# Tuning an antibody against the toxin RelE

The starting design is an antibody Fv, made of VH and VL chains, that sits against a helical stretch and nearby loops of the bacterial addiction module toxin RelE.

Target sequence: MKLIFDPRAEKFLDKIRDKERTKVFEYILLFEEYGFELDNRYLKKVTKNIWELRPKNIRLFFIKRATNYLIVHAMYKKSQKITKKTLKLLEKRIKSYL

Starting design: VH: QVQLVESGAEVKKPGSSVKVSCKASGGSFSRYVISWVRQAPGRGLEWMGRFIPRYGTANYAQNFPGRVTITADKSTSTVYMELRSLTSDDTAVYYCARIGIPFVFGVWGQGTMVTVSS VL: AIRMTQSPSTLSASVGDRVTITCRASQTIDNYLAWYQQKPGKAPKLLIYDSSKLHSGVPSRFSGSGSGTEFTLTISSLQPDDFATYYCQQNYDDDDFTFGQGTRLEIK

Numbering runs sequentially along each chain, not by an antibody scheme. Binder residues always carry VH or VL, and all others belong to the target.

CDR-H2 lies along target T22, F25 and E26, while CDR-H3 rests against a hydrophobic patch that includes Y27, L30, Y34 and Y42. The VL loops face a basic region formed by target K19, K23, R41 and K56. Every structure here, and every gain, loss or neutral effect, is a computational estimate rather than a measurement.

## Trial 1: VL D94->F

VL D94, in CDR-L3, forms salt bridges with target K23 and K56. With phenylalanine there, does the variant still hold onto the target as well as before?

Result: No, it is predicted to hold on far less well, and the starting design remains the running best. The variant cannot be placed reliably on the target. A bulky, uncharged ring probably leaves the lysines short of a negative partner.

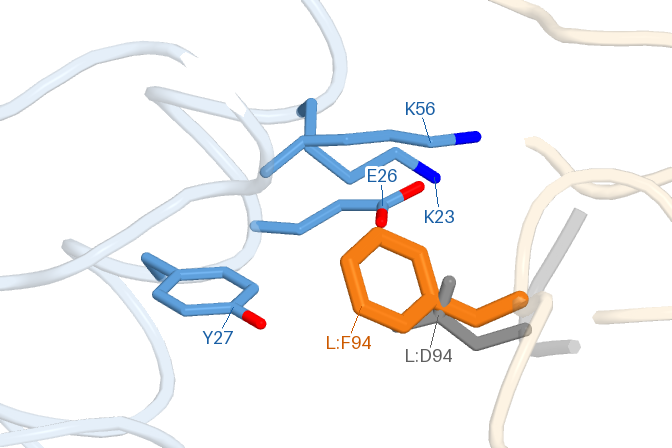
VL D94->F, with the old side chain in gray, the new one in orange, and target K23, E26, Y27 and K56 in blue. The close-ups each come from a single predicted structure, whose polar contacts are dashed; only those that persist from model to model count as bonds in the text.

## Trial 2: VH R54->Y

VH R54, in CDR-H2, pairs its positive charge with target E32. After a change to tyrosine, does the binder bind more or less avidly?

Result: Less avidly, the prediction suggests, so the running best stands. No dependable bound arrangement emerges, leaving the tyrosine's contacts unknown. Losing the attraction to E32 is the likely cost.

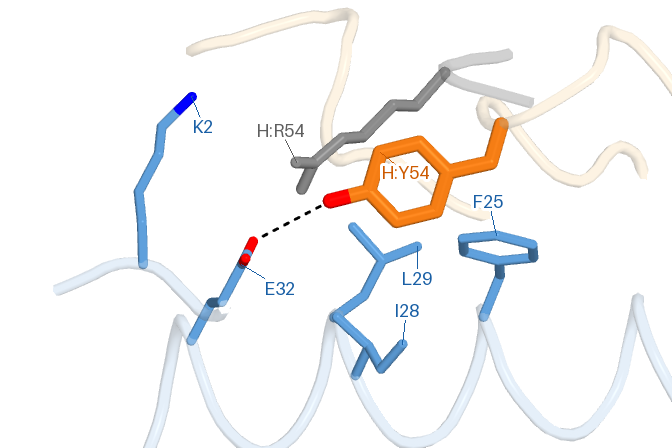
VH R54->Y, shown with target F25, I28, L29 and E32.

## Trial 3: VH T57->A

VH T57, in CDR-H2, makes a hydrogen bond to target T22. Does alanine here strengthen or weaken the complex?

Result: It strengthens the modelled complex, and the change enters the running best. Alanine nestles against T22, while VH N59 loses its contact with that residue. The hydrogen bond may have been worth little, since a hydroxyl must give up water to form one.

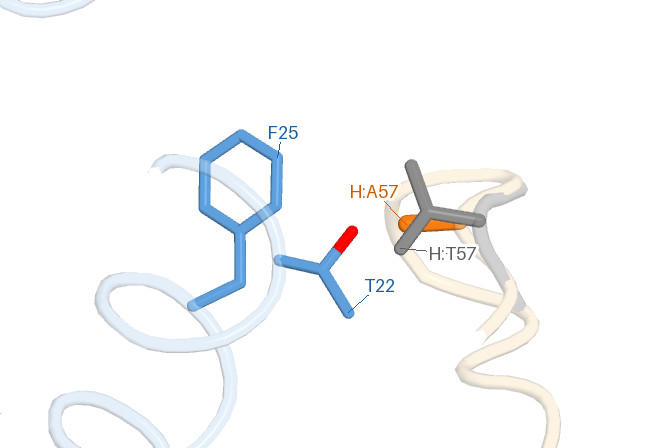
VH T57->A beside target T22 and F25.

## Trial 4: VL Y32->A

VL Y32, in CDR-L1, lies against target R41. Would trimming it to alanine hurt how this binder sticks?

Result: No, it is predicted to have no real effect, and the running best keeps tyrosine. Alanine hardly reaches R41, and a backbone hydrogen bond appears between VH G100 and target Y34. Either the ring contributes little or the new bond may offset its loss.

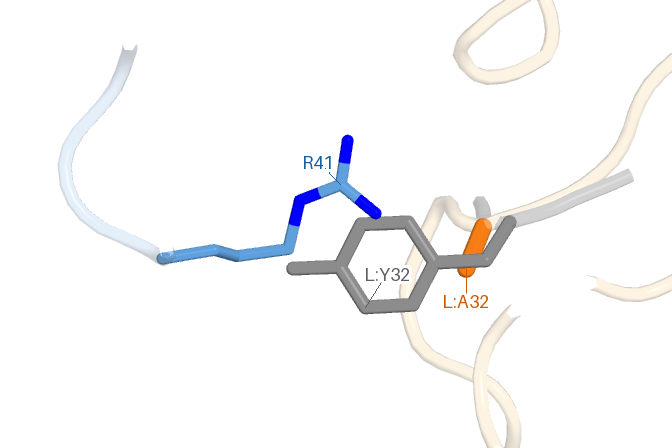
VL Y32->A next to target R41.

## Trial 5: VL D95->S

VL D95, in CDR-L3, touches target K19 and forms a salt bridge with K23. Is a change to serine affinity-enhancing, affinity-reducing or affinity-neutral?

Result: Strongly affinity-reducing, as computed, so the aspartate stays. The variant's position on the target is too uncertain to read contacts from. Serine is small and polar but neutral, which suggests that this site needs the charge itself.

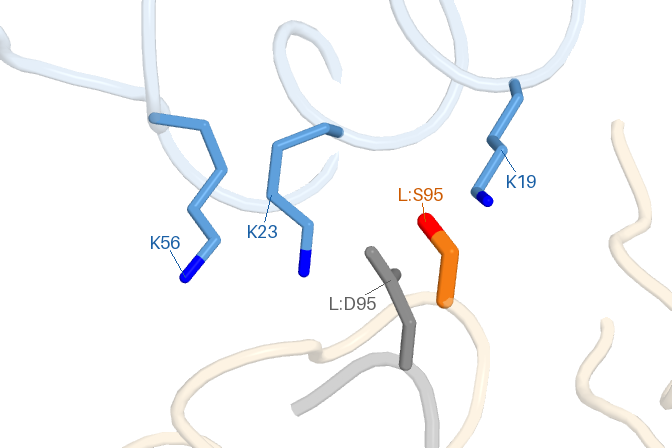
VL D95->S with target K19, K23 and K56.

## Trial 6: VH Y55->E

VH Y55, in CDR-H2, rests on target F25 and L29. Does glutamate in its place weaken or strengthen binding?

Result: It weakens predicted binding and is not kept. Glutamate touches target R21, T22 and F25 and forms a salt bridge with R21, but it misses L29. Among other shifts, VH A57 loses target T22. The new charge pair apparently cannot repay the loss of a ring covering hydrophobic surface.

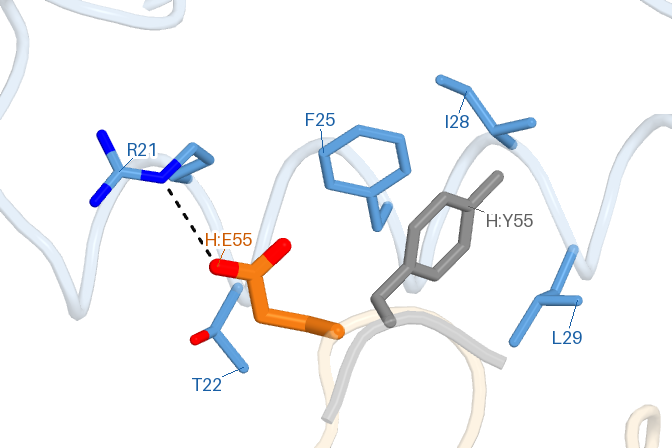
VH Y55->E among target R21, T22, F25 and L29.

## Trial 7: VH R31->Y

VH R31, in CDR-H1, only grazes target L29, E32 and E33. Does the tyrosine variant hold onto the target as well as the running best?

Result: No, it is expected to hold on less well, and arginine remains. Tyrosine presses against E32 and E33, and contacts appear elsewhere, including VH I101 with target L38. These glutamates may prefer a positive neighbour, even a loosely placed one, to a closely fitted ring.

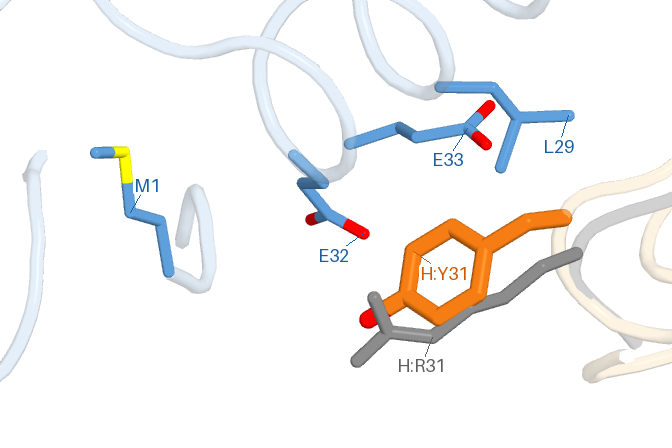
VH R31->Y near target L29, E32 and E33.

## Trial 8: VL N91->D

VL N91, in CDR-L3, has a backbone hydrogen bond to target R41. After a change to aspartate, does the binder bind more or less avidly?

Result: Less avidly, by prediction, so the running best is unchanged. Aspartate keeps the hydrogen bond and adds a salt bridge with R41, while VL K53 pairs with target D39. These contacts look favorable and do not explain the decline.

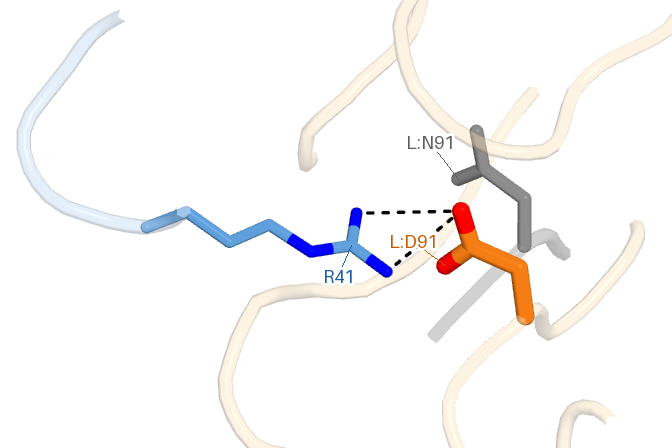
VL N91->D alongside target R41.

## Trial 9: VH V33->I

VH V33, in CDR-H1, is only just in reach of target L29. Does isoleucine strengthen or weaken the complex?

Result: It strengthens the computed complex and joins VH T57->A in the running best. Isoleucine fits against target E26 and L29. Its extra carbon probably fills a small gap while preserving valine's branched, hydrophobic character.

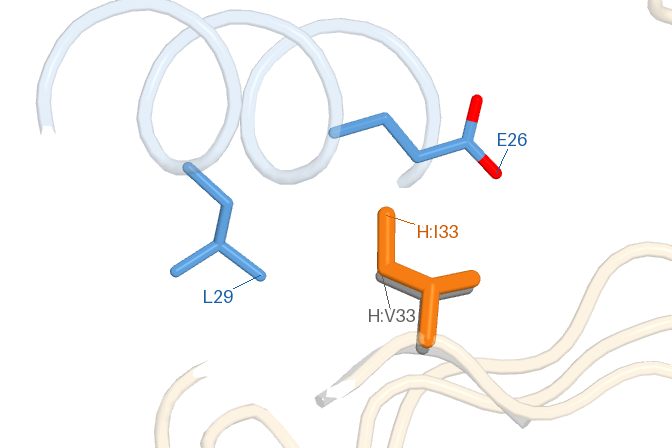
VH V33->I with target E26 and L29.

## Trial 10: VH P102->I

VH P102, in CDR-H3, sits against target Y42. Would isoleucine here hurt how the binder sticks?

Result: Yes, it is predicted to hurt, and proline is retained. Isoleucine also meets Y42, so the contacts offer no clear explanation. Proline restricts the backbone and may help hold the loop in a suitable shape.

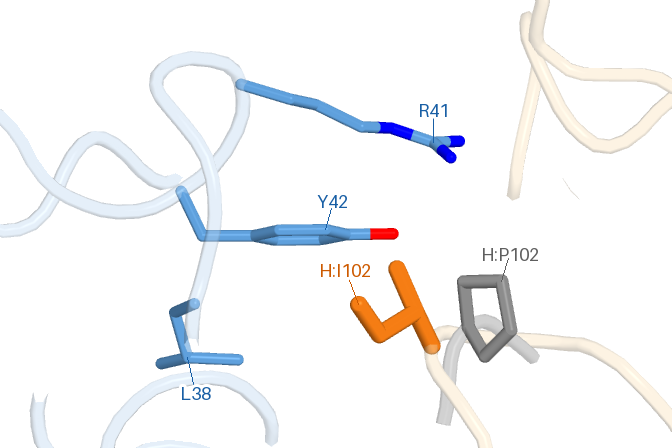
VH P102->I beside target L38, R41 and Y42.

## Trial 11: VL D95->V

In the running best, VL D95 of CDR-L3 now forms salt bridges with target K23 and K56. Would you categorise a change to valine as affinity-enhancing, affinity-reducing or affinity-neutral?

Result: Affinity-reducing, by a large predicted margin, and the change is dropped. No trustworthy bound structure results. Polar serine and hydrophobic valine both fare badly here, which points to the missing negative charge as the shared cause.

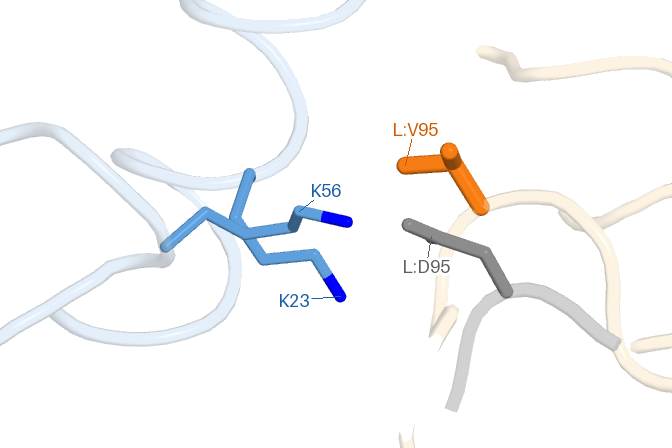
VL D95->V near target K23 and K56.

## Trial 12: VL Y32->W

VL Y32 of CDR-L1 still leans on target R41. Does the larger ring system of tryptophan weaken or strengthen binding?

Result: Neither; predicted binding is about steady, and tyrosine stays. Tryptophan also lies against R41, which gains contacts with VH P102 and VL D50 but loses bonds to VL N91 and VL D94. The hydrogen bond from VH I101 to target Y34 goes too. With alanine also neutral, size seems to matter little here.

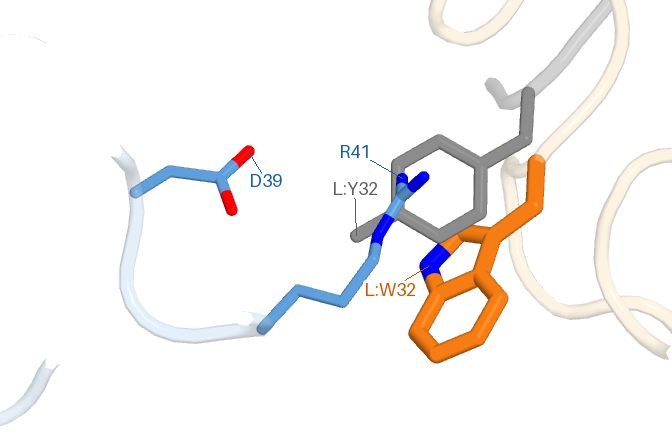
VL Y32->W with target D39 and R41.

## Trial 13: VH Y55->V

The ring of VH Y55, in CDR-H2, covers target F25 and L29. With valine instead, does the variant hold on as well as before?

Result: No, its modelled hold is weaker, so the running best keeps tyrosine. Valine reaches F25 but not L29. VH I52, VH P53 and VH R54 gain contacts, while VH A57 loses target T22. As with glutamate, the likely problem is that the replacement cannot span F25 and L29.

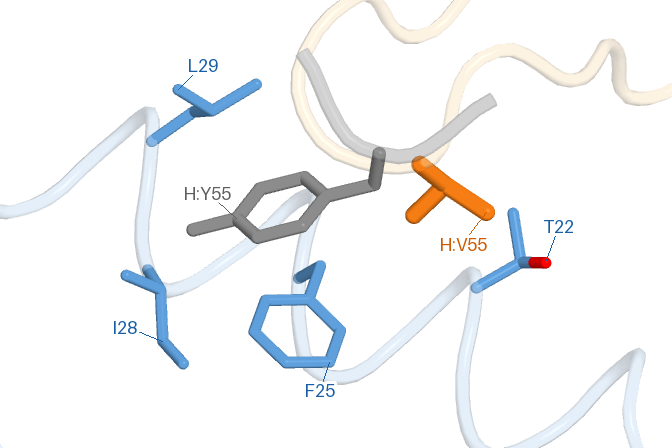
VH Y55->V among target T22, F25, I28 and L29.

## Trial 14: VH I101->G

VH I101, in CDR-H3, rests against target Y34 and makes a backbone hydrogen bond to it. After a change to glycine, does the binder bind more or less avidly?

Result: More avidly, it seems from the prediction, and glycine is carried forward. The hydrogen bond survives without the side chain, while VL D95 comes close to the like-charged target E26. The contacts do not account for the gain, though glycine may let the loop settle with less strain.

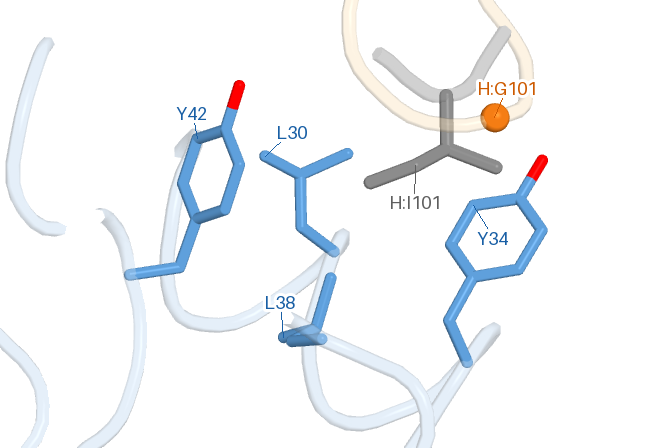
VH I101->G with target L30, Y34, L38 and Y42.

## Trial 15: VL N91->D

The running best has acquired VH I33 and VH G101 since trial 8, and VL N91 in CDR-L3 still has its backbone hydrogen bond to target R41. In this setting, does aspartate strengthen or weaken the complex?

Result: It greatly weakens the predicted complex, and asparagine stays. Aspartate again keeps the hydrogen bond and adds a salt bridge with R41, but R41 loses its bonds to VL Y92 and VL D94, and the latter settles against target K23. Competition for R41 may deepen the loss, though it does not explain the earlier result.

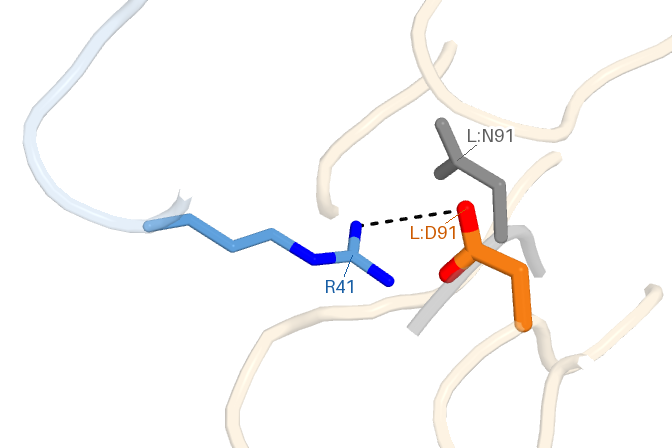
VL N91->D beside target R41.

## Trial 16: VH I52->L

VH I52, in CDR-H2, contacts target F25 and E26. Would leucine, the same size but branched differently, hurt how the binder sticks?

Result: No, it is actually predicted to help, and it enters the running best. Leucine keeps those contacts and also reaches target L29, although VH I33 no longer touches E26. Moving the branch outward probably gives a better fit against the helix.

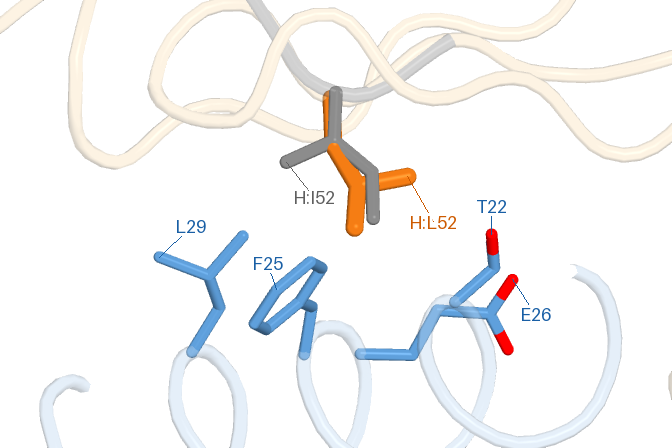
VH I52->L with target T22, F25, E26 and L29.

## The design with VH V33->I, I52->L, T57->A and I101->G

The best design overall carries these four VH changes and leaves VL as it began. It is predicted to bind far better than the start, and its interface is modelled with confidence.

Final design: VH: QVQLVESGAEVKKPGSSVKVSCKASGGSFSRYIISWVRQAPGRGLEWMGRFLPRYGAANYAQNFPGRVTITADKSTSTVYMELRSLTSDDTAVYYCARIGGPFVFGVWGQGTMVTVSS VL: AIRMTQSPSTLSASVGDRVTITCRASQTIDNYLAWYQQKPGKAPKLLIYDSSKLHSGVPSRFSGSGSGTEFTLTISSLQPDDFATYYCQQNYDDDDFTFGQGTRLEIK

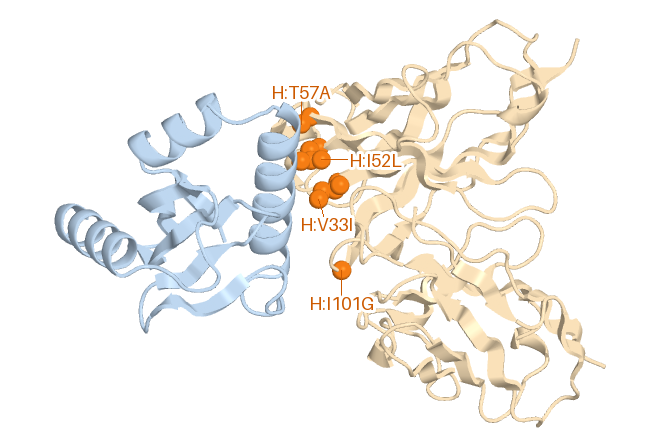
The whole final complex, with the target in pale blue, the binder in pale orange and the changed side chains as orange spheres.

On this face of RelE, the predictions favor matched charges around a closely fitted hydrophobic centre. Keep VL D94 and VL D95 acidic, facing target K23 and K56, because every replacement tried there brings a large predicted loss. Keep VH R31 and VH R54 positive near target E32 and E33. VH R50 and VH R98 also pair with target E26 and E33 respectively, though neither is tested.

Around target F25 and L29, the predictions favor an aromatic ring at VH Y55 and well-fitted aliphatic side chains at VH I33 and VH L52. Small residues suit VH A57, against target T22, and VH G101, whose backbone bonds to Y34. Proline is preferred at VH P102, which covers target L30 and Y42 together with the untested VH F103. VL Y32 tolerates both a smaller and a larger side chain.

Avoid neutralising the established charges, shrinking VH Y55 or placing aspartate at VL N91. Above all, do not judge a change by a new salt bridge alone, since those added to target R21 and R41 come with weaker predicted binding.